Interviewer: The target is a DUF1508 domain-containing protein from Bacillales, and the binder is a 94-residue minibinder.

Target sequence: MEGNIQVNGKHYQCECTYDGDSQYNVQVRNGKNVVANYKISAGSEGEVLESAQAHFAADVELGNVKG

Starting binder: SNSDVLSPENVEKVRELEKELERFAIENGLTGPISVTIQAVRFEDSIIFRIELVLNGKSVQDVVIKYKEDEMEDILDKIREVFKFLIKRIKALN

Folding the sequences together gives this model.
Amino acid sequence: MEGNIQVNGKHYQCECTYDGDSQYNVQVRNGKNVVANYKISAGSEGEVLESAQAHFAADVELGNVKG
Amino acid sequence: SNSDVLSPENVEKVRELEKELERFAIENGLTGPISVTIQAVRFEDSIIFRIELVLNGKSVQDVVIKYKEDEMEDILDKIREVFKFLIKRIKALN
Repeated sequence: MEGNIQVNGKHYQCECTYDGDSQYNVQVRNGKNVVANYKISAGSEGEVLESAQAHFAADVELGNVKG
Repeated sequence: SNSDVLSPENVEKVRELEKELERFAIENGLTGPISVTIQAVRFEDSIIFRIELVLNGKSVQDVVIKYKEDEMEDILDKIREVFKFLIKRIKALN
């Protein structure tokens, strides 16, 4: 499943793969560059993108990743 | 720091929850140096809570979002539920 998130006015592509037991692997890309990878607990695909956006936004704010 | 984002009352609730989650991890059989950290980050009109569990130098994390209209007690409960998955993840790494 693919989706889009937005952090600080910039759009990122997300590829989400279900890994069983309400766990998703999410890859965040800026163009062709992978900028983050997350494992996210979620009850649905809709929740995954919201959580991925929050995860990436927090990491950008905390200086853990480059946006 | 959490005090830049949260009221003094909510900083204390988060601090108490960190201690509660450490005890819960020990009760669930985790042994070795354990650290639970909950960081609050403001994002747009929301607060993002980043939850990190470290055991023996390995780290797992997840987030819980508090929107403006959400009650803090409900957010603390969501963090407790998410933490159960963090326990499962960190056990799978050992």

Where do they meet?

Designer: All structures and binding effects here are computed predictions, not measurements. The target offers a helical face, where small A54, A57 and A58 lie among acidic E50, D59 and E61, and a polar patch comprising strand residues Q23, K39 and S41 and loop residue D21. The binder's three strands cover the face, while its strand 3 and helix 2 meet the patch.

Interviewer: Each round modifies the best design so far, the parent sequence. What does V41L+I65V+F85H+R89E do?

Designer: It is predicted to bind far more weakly, with no reliable pose. In helix 2, binder R89 hydrogen-bonds to target Q23, S41 and the K39 backbone. Glutamate cannot donate those bonds, though the other replacements may also matter.

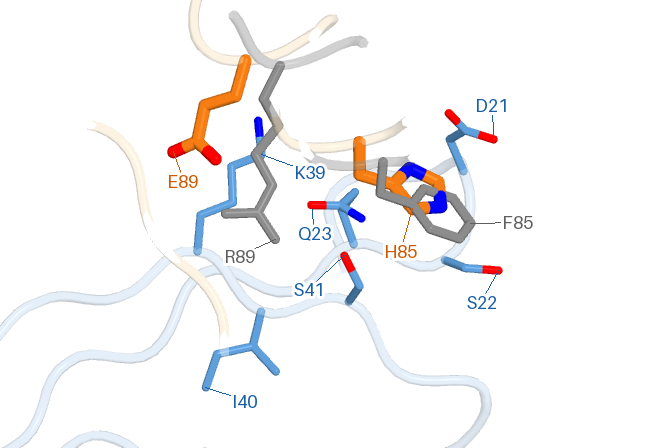
F85H+R89E near target Q23, K39 and S41, with old side chains gray, new ones orange and target residues blue. Dashes in these pictures mark polar contacts in a single prediction; the text counts only contacts that most of the models share.

Interviewer: And R89Y alone?

Designer: It binds much more weakly in the prediction. Tyrosine keeps a hydrogen bond to target Q23 but loses those to S41 and the K39 backbone, suggesting that arginine's multiple donors matter.

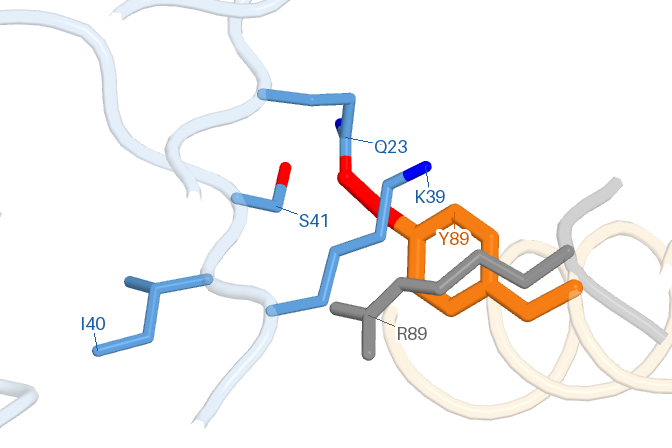
R89Y beside target Q23, K39 and S41.

Interviewer: What about I48V+R50Y+D62E, on strands 2 and 3?

Designer: That is predicted to bind more weakly. Binder V48 still touches target A54, and Y50 trades a salt bridge with target D59 for a hydrogen bond and packing against A58. The longer E62 keeps only the backbone hydrogen bond to target S41. No single cause is isolated.

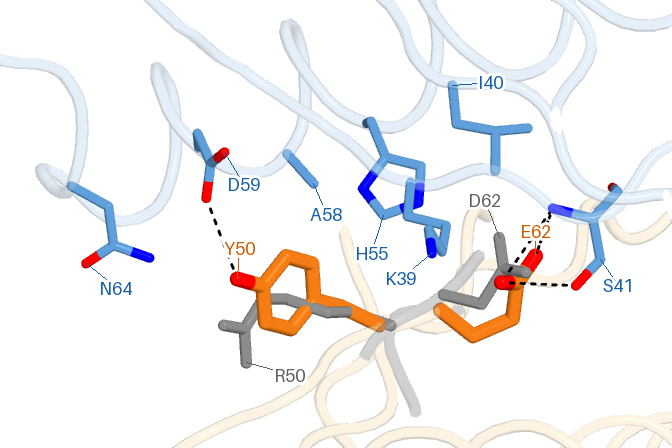
D62E+R50Y with target S41, A58 and D59.

Interviewer: How does I48M+D62T+F85A fare?

Designer: It is expected to bind far more weakly, and its placement is uncertain. Shortening binder F85 plausibly removes packing against target Q23, while threonine may not reproduce aspartate's bonds to target S41.

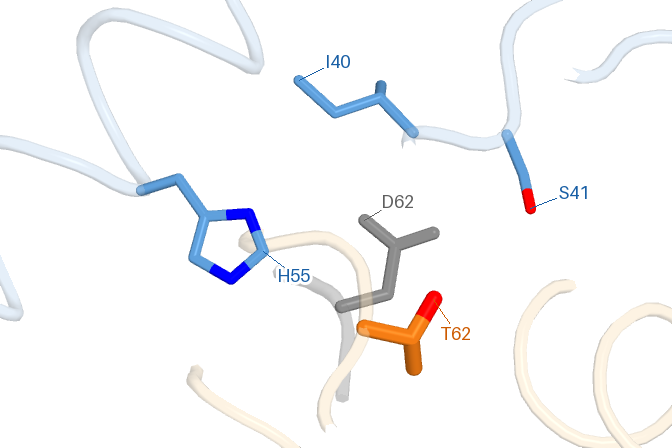
D62T overlaid on the parent's pose, near target I40, S41 and H55.

Interviewer: And Q61L, on strand 3?

Designer: The model has it binding far more weakly, without a dependable pose. Binder Q61 only grazes target K39 and H55, so the contacts don't explain this.

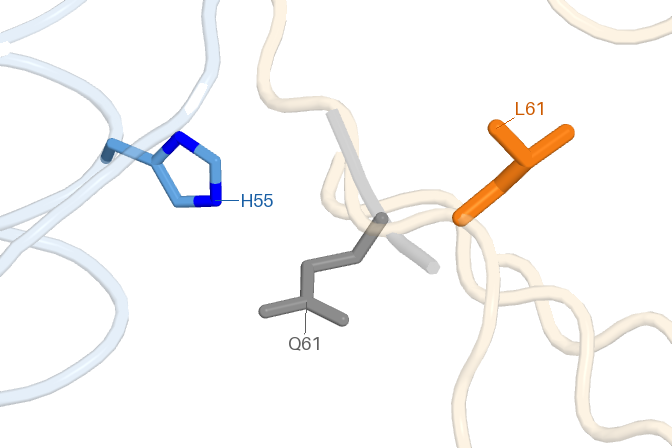
Q61L overlaid on the parent's pose, beside target H55.

Interviewer: What comes of F43Y+I48F+D62Y?

Designer: It too is predicted to bind much more weakly, with no trustworthy placement. Binder F43 and I48 rest on target A57 and A54, respectively. Larger side chains might crowd that fit, and D62Y removes the carboxylate facing target S41.

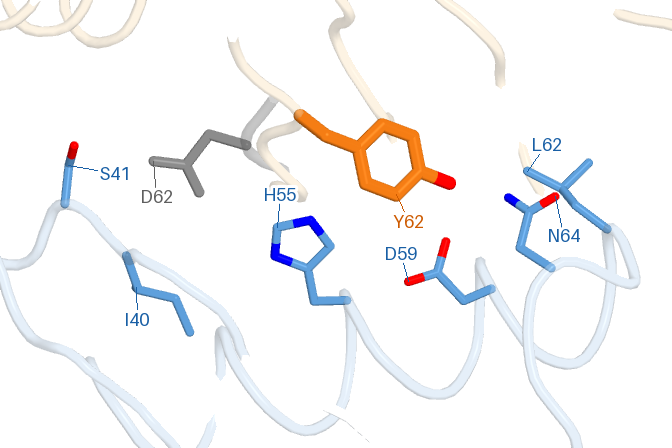
D62Y overlaid on the parent's pose, near target S41, H55 and D59.

Interviewer: And D62F+I65Y+K88N+R89E?

Designer: This variant binds far more weakly in the model. Binder Y65 gains a hydrogen bond to target E50 as binder Y67 loses its own. The bonds to target S41 and the salt bridge from binder K88 to target D21 disappear, and E89 bonds to target S22 instead, apparently poor compensation.

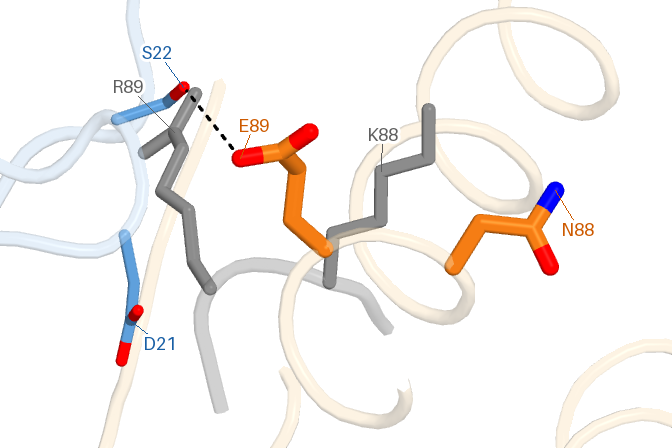
R89E+K88N near target D21 and S22, with the parent overlaid on the new pose.

Interviewer: What does I65L+F85Y+K88R give?

Designer: It is predicted to bind far more weakly, despite conservative chemistry. Binder Y85 still meets target Q23, R88 still pairs with target D21, and L65 keeps target E50 but loses A54. Those small differences don't account for the drop.

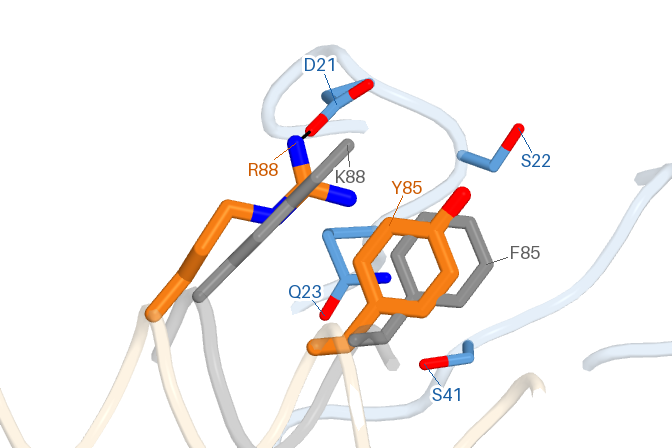
F85Y+K88R with target D21, Q23 and S41.

Interviewer: How about V41N+R50N+I65F, across the three strands?

Designer: The prediction is that it binds much more weakly, with its pose unresolved. Binder V41 packs against target A58, E61 and L62, which probably suits polar asparagine poorly, and R50N removes the charge paired with target D59.

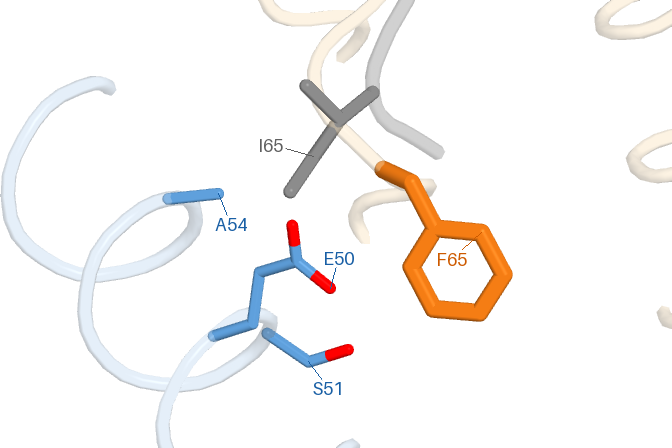
I65F overlaid on the parent's pose, near target E50, S51 and A54.

Interviewer: And I65V by itself?

Designer: It is predicted to bind more tightly and becomes the parent sequence. On strand 3, isoleucine packs against target E50 and A54, whereas the smaller valine just brushes A54. Reduced contact offers no obvious reason for the gain.

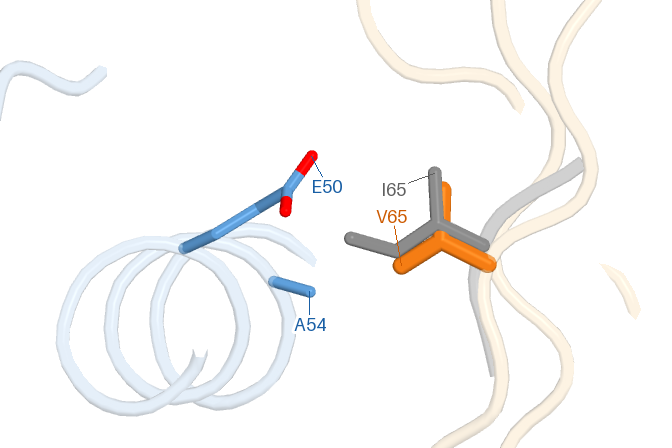
I65V beside target E50 and A54.

Interviewer: From there, what does V63A+F85L+R89K do?

Designer: It is modelled to bind far more weakly, with no convincing pose. Binder V63 covers target A54 and H55, and F85 covers target D21, Q23 and S41. Both shrink, and lysine probably cannot reproduce arginine's hydrogen-bond network.

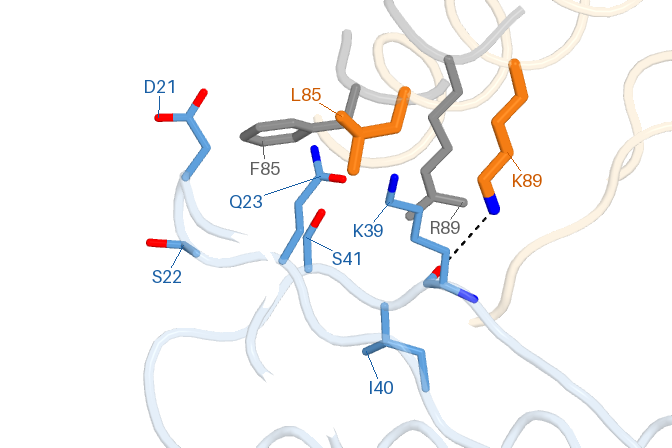
R89K+F85L near target D21, Q23, K39 and S41.

Interviewer: What about the loop replacement E69G?

Designer: It is predicted to bind more weakly. Neither residue makes lasting contact with the target. Glycine might loosen the loop, but that is conjecture.

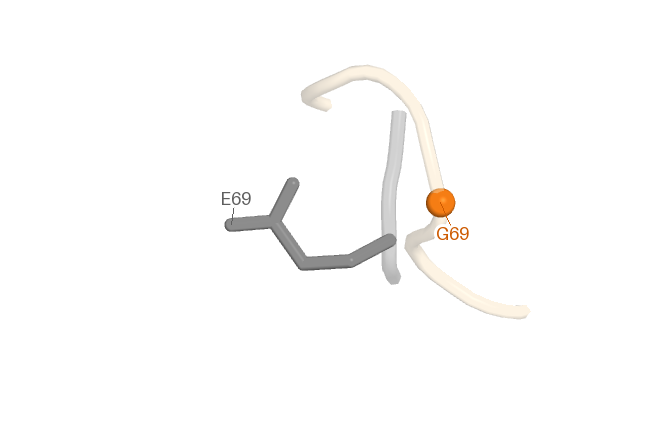
E69G, with no target residue close enough to draw.

Interviewer: And R50Y+L55F+V65I+E69G?

Designer: This combination is predicted to bind more tightly, and all four replacements enter the parent sequence. Binder Y50 exchanges the salt bridge with target D59 for a hydrogen bond and lays its ring against H55, A58, D59 and L62. Restored I65 again meets target E50 and A54, while binder F55 and G69 make no stable target contact. Binder D62 loses a bond to target H55, and Y67 loses packing against target E50. The ring's broad coverage may drive the gain, but R50Y also appears in an earlier losing combination, so context seems to matter.

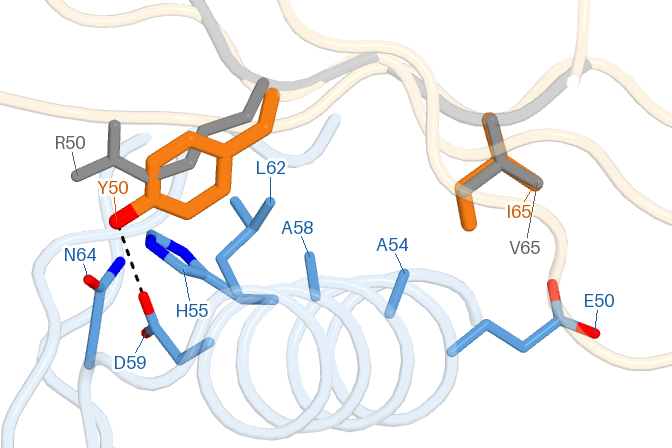
R50Y+V65I with target E50, A54, H55, A58, D59 and L62.

Interviewer: How does F43I+E44H+I65E+K88G compare?

Designer: It is expected to bind far more weakly. Binder E65 puts a negative charge beside target E50, and G88 gives up the salt bridge to target D21, both likely costs. On strand 1, I43 touches target A57 and E61 rather than Q53 and A57, and binder V41 loses target A58. In the loop, H44 loses glutamate's faint contact with target Q53.

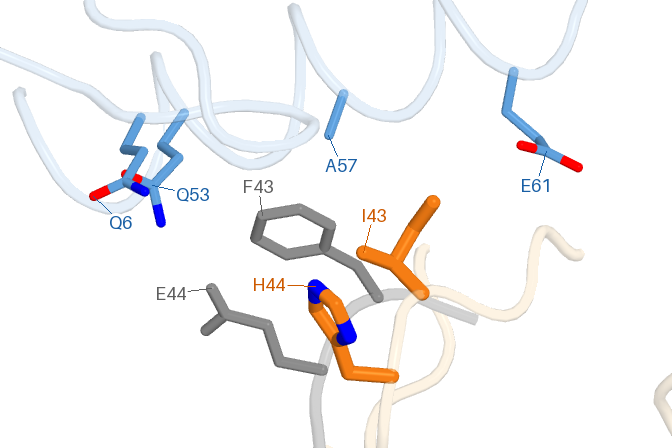
F43I+E44H near target Q53, A57 and E61.

Interviewer: What happens with V11A+Y67K+E73D?

Designer: It is predicted to bind more tightly and becomes the parent sequence. In the binder's loop, K67 turns a hydrogen bond with target E50 into a salt bridge, although binder V63 loses target A54. A11 and D73, in the binder's helices, have no persistent target contact, so charge pairing is the likeliest explanation, though it isn't isolated.

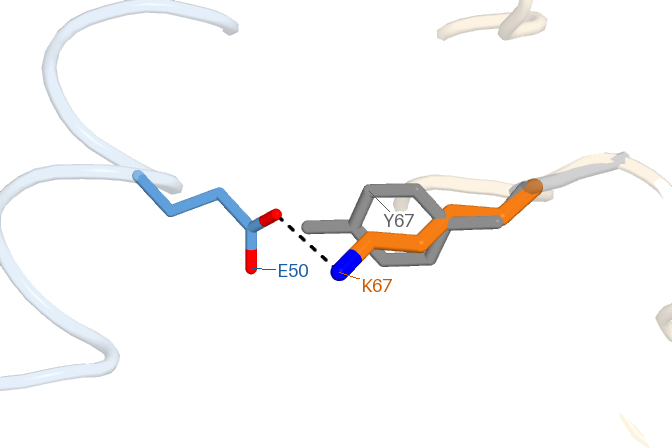
Y67K beside target E50.

Interviewer: And D62V?

Designer: It binds more weakly in the prediction. Aspartate packs against target I40 and hydrogen-bonds to the backbone and side chain of S41, whereas nonpolar valine merely skims H55. Binder I48, F85 and R89 also lose contacts, suggesting that aspartate helps seat the wider interface.

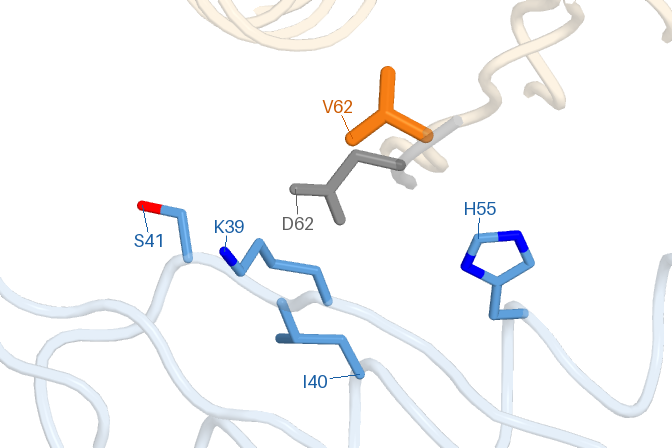
D62V near target I40, S41 and H55.

Interviewer: What about its strand neighbour, V63Y?

Designer: That is predicted to bind much more weakly. Valine rests on target S51 and H55. Tyrosine covers H55 and A58 and bonds to D59, but binder Y50 loses those very contacts, so the rings appear to compete.

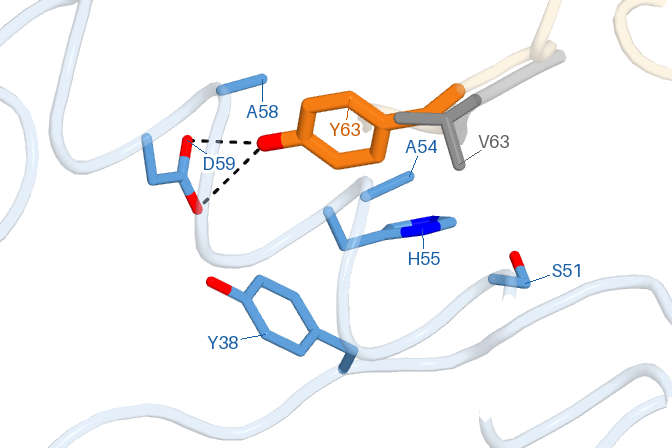
V63Y with target S51, H55, A58 and D59.

Interviewer: Which design comes out best overall?

Designer: The one carrying V11A+R50Y+L55F+Y67K+E69G+E73D, with position 65 back at isoleucine. It is predicted to bind far more tightly than the start, with a confidently modelled interface.

Final binder: SNSDVLSPENAEKVRELEKELERFAIENGLTGPISVTIQAVRFEDSIIFYIELVFNGKSVQDVVIKKKGDEMDDILDKIREVFKFLIKRIKALN

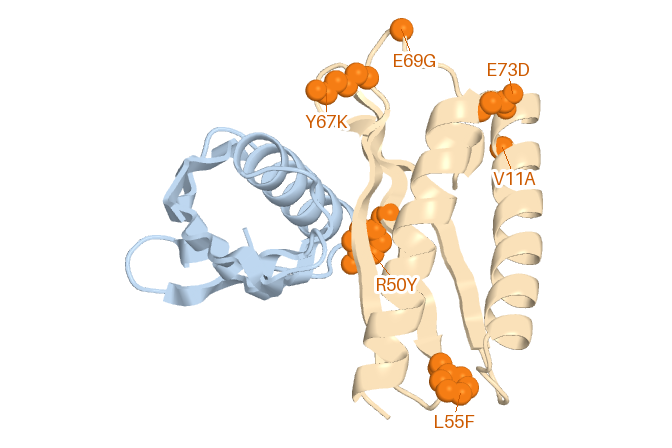
The final complex, with the target pale blue, the binder pale orange and side chains that differ from the start as orange spheres.

Interviewer: So what does this target want from a binder?

Designer: Against the target's helical face, the predictions favor a nonpolar sheet surface: binder V41, F43, I48, V63, and isoleucine or valine at 65. Within the combinations tried, they also favor binder Y50 reaching target D59 and K67 pairing with target E50.

At the polar patch, they favor binder D62 accepting hydrogen bonds from target S41, R89 donating them to target Q23, S41 and the K39 backbone, F85 covering target Q23, and K88 pairing with target D21. Binder Q61 is preferred over leucine, for unclear reasons.

They disfavor stripping those polar partners, placing an acid beside target E50, or adding a ring at binder position 63 that competes for surface already covered.